Mutating a nanobody against a bacterial gas vesicle protein

The target is a bacterial gas vesicle protein: MALKFAEAIKKARTELETIIGLELGSTISAHPDGDGWRVTLEAVEKKSIPDSMDILGIFEVNLDGNGDISEFNRVRMRKRIDMDENA

Starting nanobody, numbered sequentially along the chain: QVQLQESGGGLVQPGGSLRLSCAASGFTLSSFSMSWVRQAPGEGREWVSYISRDGSTTYYADSVKGRFTIARDNVKNTLYLLMDSLKSDDTAVYYCARVLRISTDGPFRPYVTVWGQGTQVTVSS

Predicted starting complex, target first:
Amino acid sequence: MALKFAEAIKKARTELETIIGLELGSTISAHPDGDGWRVTLEAVEKKSIPDSMDILGIFEVNLDGNGDISEFNRVRMRKRIDMDENA
Amino acid sequence: QVQLQESGGGLVQPGGSLRLSCAASGFTLSSFSMSWVRQAPGEGREWVSYISRDGSTTYYADSVKGRFTIARDNVKNTLYLLMDSLKSDDTAVYYCARVLRISTDGPFRPYVTVWGQGTQVTVSS
Repeated sequence: MALKFAEAIKKARTELETIIGLELGSTISAHPDGDGWRVTLEAVEKKSIPDSMDILGIFEVNLDGNGDISEFNRVRMRKRIDMDENA
Repeated sequence: QVQLQESGGGLVQPGGSLRLSCAASGFTLSSFSMSWVRQAPGEGREWVSYISRDGSTTYYADSVKGRFTIARDNVKNTLYLLMDSLKSDDTAVYYCARVLRISTDGPFRPYVTVWGQGTQVTVSS
């Protein structure tokens, strides 16, 4: 049985954090992709003072049917404040 | 169970050729980027070659360019390293590796997620 939605998100977050060693932010999306999943996540690329100026990387993560990461890419970057309520 | 098993090593004279095989089990080889890494006696591990998951990108260490070819057979779920014009400096244990390419800035640097068991290649006159 292939992974369910919540399991895919958990696997992607756990695996990506271990690989890149960055603090993760929000999960943006998760979609089935073949026998696996495509999960989009935020990670803190650079911590700043104040935290609102943190630089976040937006990562697209591909999982295979086992839930192993087969590829990931940083597809864009943004400041944390740019998603703040003042946007 | 995810595993990689190399074969095809052996003793060969300088100028000779070998084909290494790496049988993958427990996962679909074509879903992952793959690499060959070697370790000579008393030395650290040296990156040899890489192939991207879709096969569109290949990379070779300068020391093997023009002599080695990385290839895979998706039907057999097997990765290959075709080695021609072998030199004594190529003597090493060769490892197959399942990798992620860290596609951030800077030089190519694969992250190994699964190691194979290794196969010995000895080039001796």

All structures here are computed, and every effect on binding is judged from a predicted interface rather than measured.

The first step is L100V/S103V, in the binder's CDR3. L100 rests against target I19, I69, S70 and F72, while S103 hydrogen-bonds to target N73. Predicted binding is about unchanged, so the starting design stays as the template, the best design so far and the one that receives the next mutations. V100 reaches only I69 and F72, and V103 has no stable partner. Either the lost contacts matter little or the two mutations offset each other.

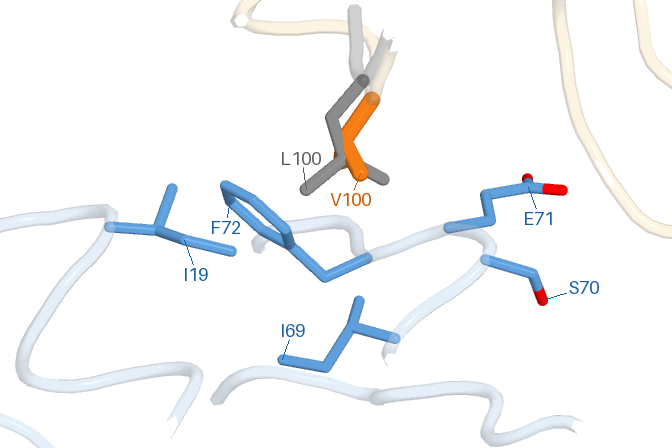
L100V beside target I19, I69, S70, E71 and F72, with the old side chain gray, the new one orange and target residues blue. Throughout, dashed lines are the polar contacts of just the one model drawn; some don't hold up in repeat predictions, and the text doesn't count them.

Next comes R98L/R101K, also in CDR3. R98 forms a salt bridge with target D68, and R101 only grazes target F72. The pair underperforms in silico and is dropped. The variant cannot be placed reliably on the target, so its contacts are unknown. Leucine cannot replace a charge pair, which makes R98L the likelier cause, though it is not tested alone.

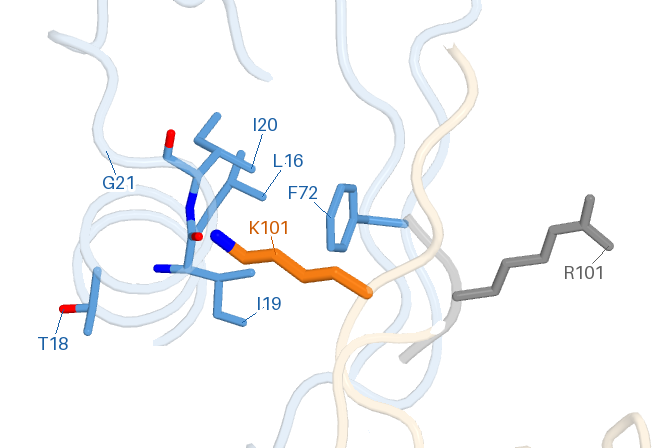
R101K overlaid on the template's pose, near target L16, T18, I19, I20, G21 and F72.

F32S/R53H changes the other two loops. F32 in CDR1 lies against target D64, D68 and S70, while R53 in CDR2 hydrogen-bonds to target S70 and makes a salt bridge with E71. The result is a predicted loss, and the template stands. No dependable binding arrangement emerges. Serine gives up the ring's broad surface and histidine is shorter than arginine and mostly neutral, so either could be responsible.

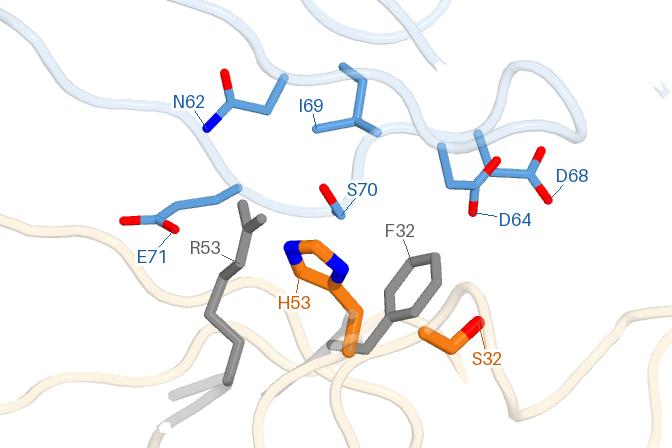
F32S/R53H with target N62, D64, D68, I69, S70 and E71.

S31V replaces a CDR1 serine that just brushes target S70. This mutation is predicted to boost binding and joins the template. V31 makes light contact with target D64 and S70, while binder R53 loses its hydrogen bond to S70. These contacts do not readily explain the gain.

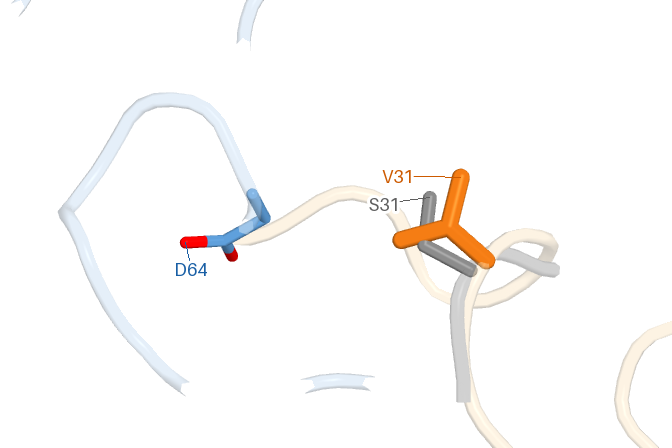
S31V next to target D64.

The next step is R53D/I102V/D105T. R53 still pairs with target E71, and in CDR3, I102 sits against target F72 and D105 skims target R74. The variant underperforms by a wide margin in silico and is discarded. Its placement is uncertain. Aspartate at 53 would face a like charge in E71, and valine would cover less of F72, but the effects cannot be separated.

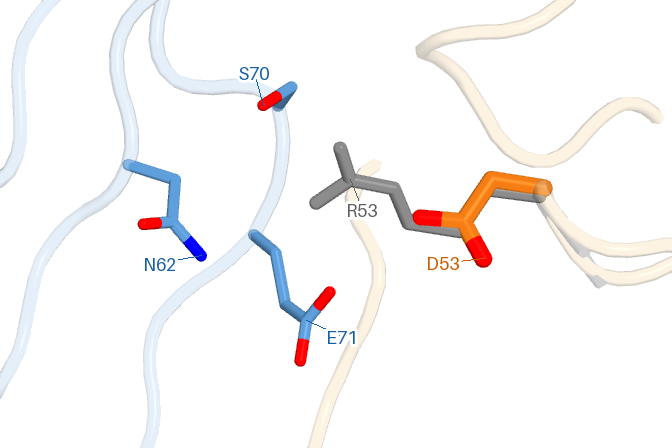
R53D superimposed on the template's pose, with target N62, S70 and E71.

L100I/R101K/S103T makes three conservative swaps in CDR3. L100 contacts target I19, I69, S70 and F72, R101 grazes F72, and S103 hydrogen-bonds to target N73. Together they give a predicted gain, and all three are carried forward. I100 keeps I69 and F72, K101 still only grazes F72, and T103 has no lasting contact. The thinner contacts do not account for the result. Possibly the beta-branched isoleucine and threonine favor an extended loop alongside the target's strand.

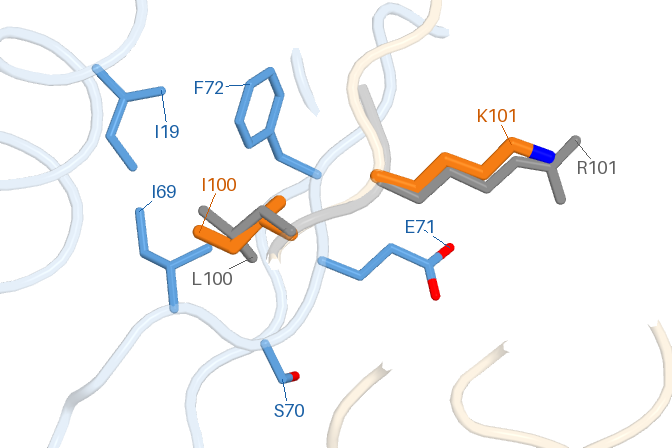
L100I and R101K among target I19, I69, S70, E71 and F72.

In F32Y/S33L/T104I, only F32 starts with steady contacts, against target D64 and S70. Its neighbor S33 and the CDR3 residue T104 have none. The combination is predicted to diminish binding and is not kept. Yet Y32 hydrogen-bonds to target D64 and the backbone of I69, I104 brushes target R74, and L33 stays free. Binder I100 and K101 also gain contacts along the target strand, while binder R53 stops packing against E71. Added hydrogen bonds evidently do not guarantee a better prediction.

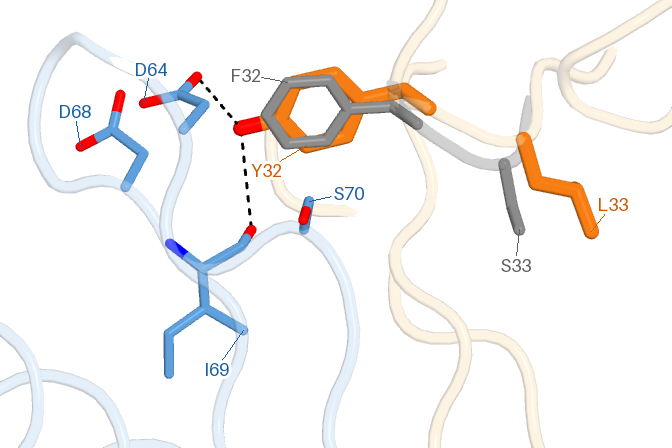
F32Y and S33L with target D64, D68, I69 and S70.

F32Y/T104I repeats that step without S33L, again altering the ring that lies on target D64 and S70 and a threonine with no steady partner. It also underperforms the template in silico and is set aside. This time there is no trustworthy pose. S33L is therefore not needed for a loss, though either remaining mutation could be at fault.

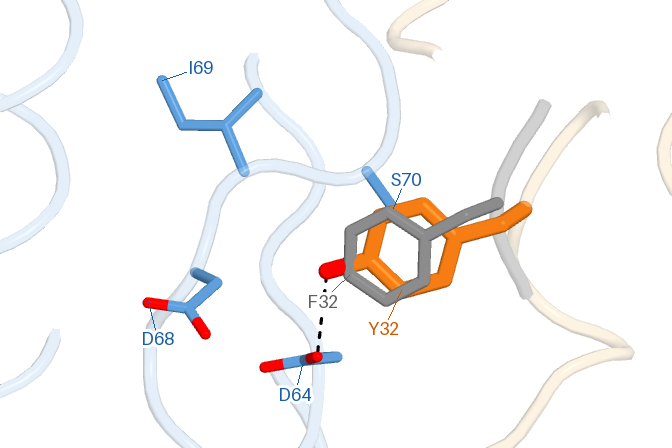
F32Y near target D64, D68, I69 and S70.

Y111F removes the hydroxyl from a CDR3 tyrosine that leans on I19, in a target helix. The outcome is a predicted loss, so the tyrosine stays. F111 still leans on I19, and the contacts offer no explanation for the difference.

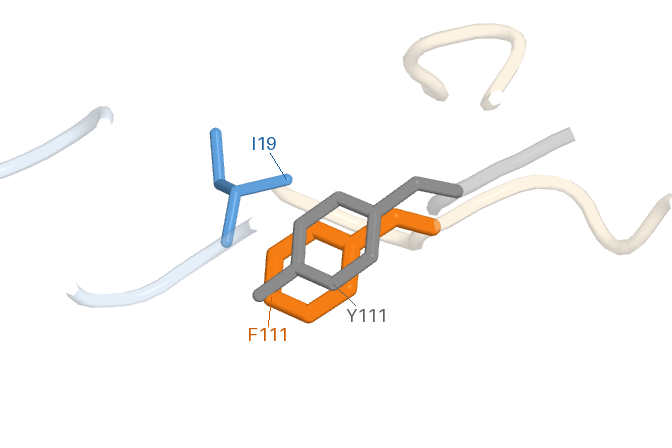
Y111F against target I19.

V31H/I100E alters a valine in light contact with target D64 and S70 and an isoleucine nestled against target I69 and F72. A large predicted loss follows, leaving the template as it is. The complex is too uncertain to read. Burying a carboxylate against two nonpolar side chains should be costly, although the histidine may contribute too.

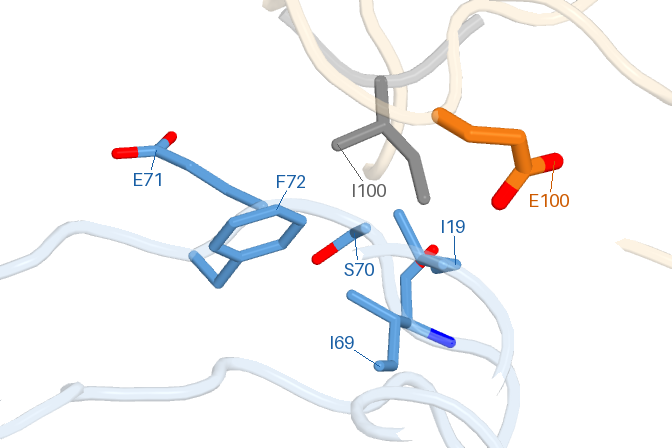
I100E laid over the template's pose, with target I19, I69, S70, E71 and F72.

F27H/R53W/I102E spans all three loops. F27 in CDR1 just reaches target D64 and N66, R53 pairs with target E71, and I102 rests on target F72. The set is predicted to diminish binding sharply and is rejected. No reliable pose is found. Plausibly tryptophan forfeits the salt bridge while glutamate puts charge against an aromatic ring, but no single mutation can be blamed.

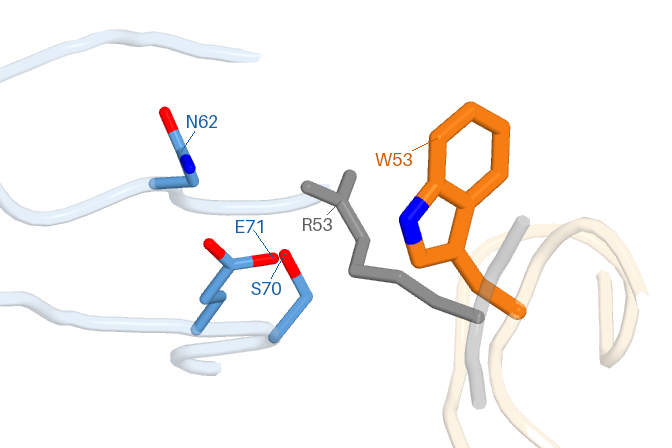
R53W overlaid on the template's pose, beside target N62, S70 and E71.

R53D/I100F/I102V changes the arginine paired with target E71 and both isoleucines on target F72, of which I100 also touches I69. This variant heavily underperforms in silico and is dropped. It cannot be positioned with confidence. It shares R53D/I102V with an earlier large loss, so it says little about I100F, although a rigid ring could crowd that spot.

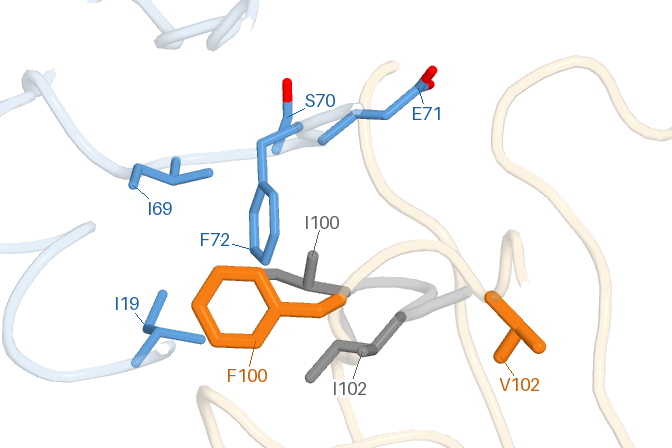
I100F and I102V superimposed on the template's pose, with target I19, I69, S70, E71 and F72.

T104I/V112P mutates two CDR3 residues, neither in steady contact with the target. The result is a large predicted gain, and both enter the template. I104 lightly touches target F59 and R74, while P112 has no stable partner. Elsewhere, binder V31, R98 and I100 now pack against target D64, D68 and E71 respectively, and binder R53 loses its hold on E71, salt bridge included. Proline restricts the backbone and isoleucine adds nonpolar surface, so the pair may reseat the loop, but the credit cannot be divided.

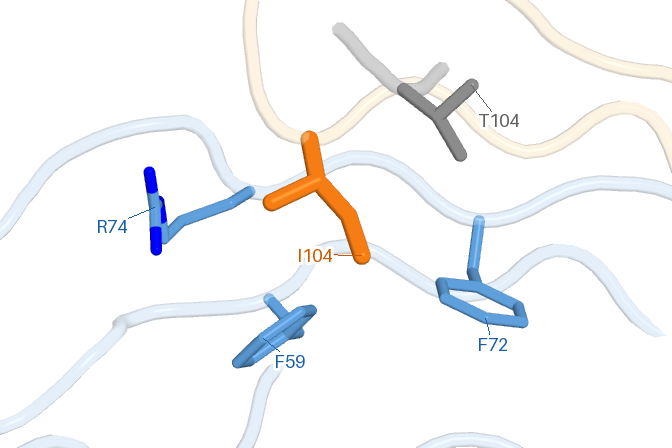
T104I with target F59, F72 and R74, the earlier binder laid onto the new pose.

F32L/T103L follows. F32 lies on target D64 and S70, and in this template T103 packs against target N73 and makes backbone hydrogen bonds with target F72 and R74. Predicted binding is greatly diminished, and neither mutation is kept. With no dependable structure, the reasons are guesses: leucine lacks the flat face of phenylalanine, and it favors a strand conformation less than threonine does.

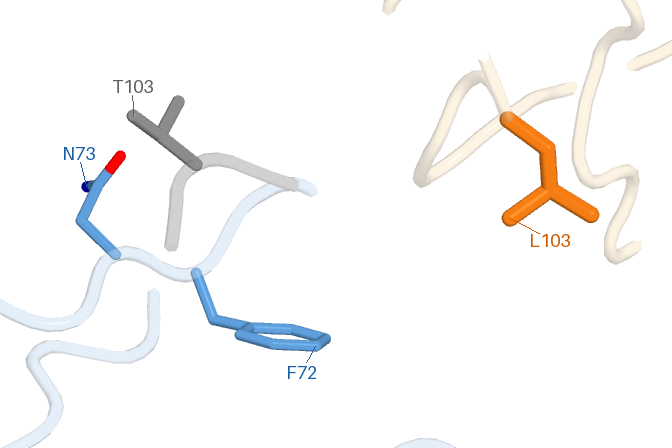
T103L laid over the template's pose, next to target F72 and N73.

F32Y is now made alone, adding a hydroxyl to the ring on target D64 and S70. It brings a large predicted loss, so phenylalanine remains. Y32 again hydrogen-bonds to D64 and the target's I69 backbone, but binder V31 and R98 stop packing against target D64 and D68. The hydroxyl may cost more in lost water contacts and displaced neighbors than its bonds repay. That makes F32Y the main suspect in both earlier steps that included it.

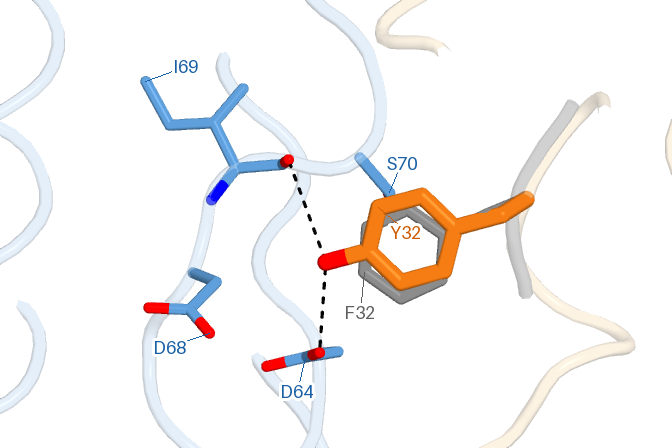
F32Y alongside target D64, D68, I69 and S70.

I100L restores the original residue where isoleucine now touches target I69, E71 and F72. The reversion badly underperforms in silico, and I100 is retained. The variant has no reliable placement. Since the two side chains are isomers, shape probably matters more than size here. Leucine does sit on this patch in the starting design, so the preference may depend on the remodelled loop.

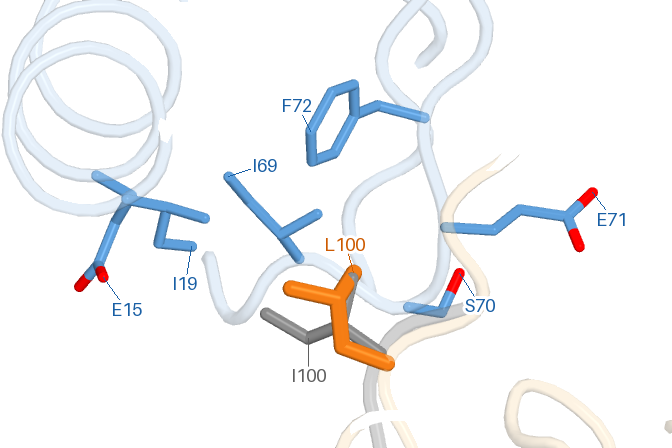
I100L among target E15, I19, I69, S70, E71 and F72.

Y111L puts an aliphatic side chain in place of the tyrosine on target I19. It outperforms the template in silico and is adopted. L111 keeps the I19 contact, while binder I100 stops packing against target E71. Because phenylalanine gives a predicted loss here, simply removing the hydroxyl is an unlikely explanation. The smaller, branched leucine may fit I19 better, though the two mutations are made on different templates.

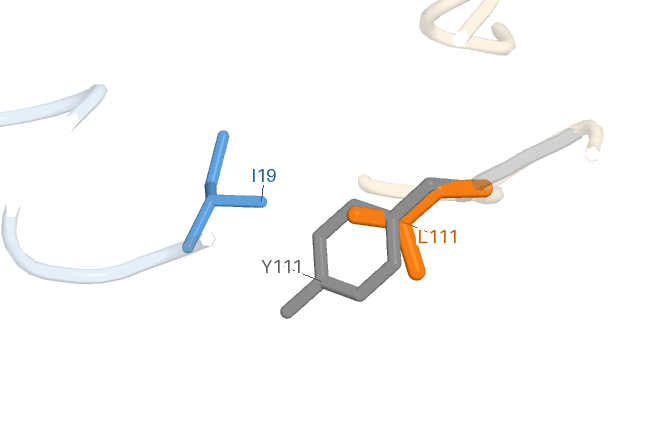
Y111L beside target I19.

I102L moves the branch point of a CDR3 side chain resting on target F72. It is predicted to diminish binding substantially, so isoleucine stays. L102 still contacts F72, binder I100 regains target E71, and binder I104 shifts from target R74 to F72. Beta branching at 102 may help keep the loop aligned, though these modest shifts hardly explain the size of the loss.

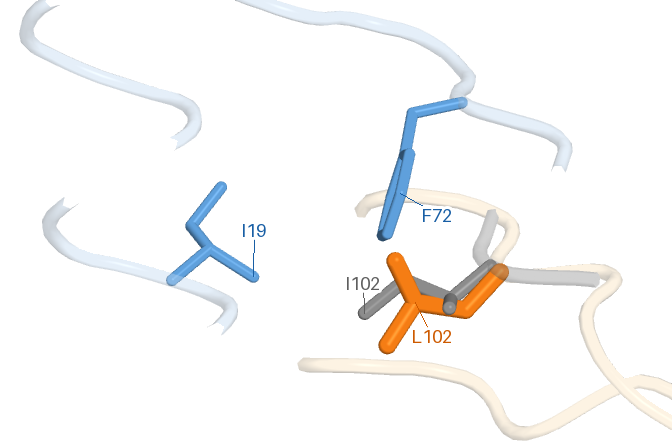
I102L with target I19 and F72.

The best design overall carries S31V/L100I/R101K/S103T/T104I/Y111L/V112P. It far outperforms the starting nanobody in silico, and its interface is predicted with confidence.

Its sequence is: QVQLQESGGGLVQPGGSLRLSCAASGFTLSVFSMSWVRQAPGEGREWVSYISRDGSTTYYADSVKGRFTIARDNVKNTLYLLMDSLKSDDTAVYYCARVIKITIDGPFRPLPTVWGQGTQVTVSS

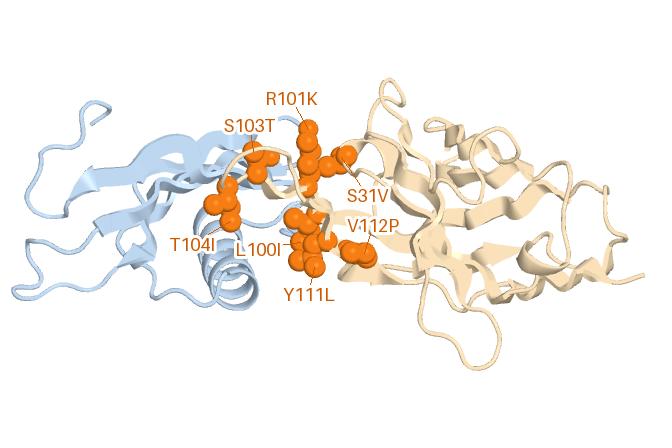
The whole final complex, with the target pale blue, the binder pale orange and side chains that differ from the start as orange spheres.

Against this target, the predictions favor a CDR3 that runs as a strand beside target S70 to R74, held by backbone hydrogen bonds from binder K101 and T103. They favor isoleucine at binder positions 100 and 102, covering target I69 and F72, and in the later templates even leucine at either position gives a large loss. Farther along, binder T103 hydrogen-bonds to target N73, while the nonpolar I104 and acidic D105 both engage target R74. Leucine at binder 111 suits target I19. Proline at 112 is worth keeping with I104, since their predicted benefit is seen only together.

At the target's acidic loop, the favored binder has valine at 31 and phenylalanine at 32 against D64, a backbone hydrogen bond from G26 to target N66, and arginine at 98 paired with target D68. The predictions argue against tyrosine at binder 32, despite its extra hydrogen bonds, and against phenylalanine at 111. With less certainty, because the evidence comes from combined mutations, they also disfavor shrinking binder F32, removing the charge at 98, and placing acidic residues at 53, 100 or 102.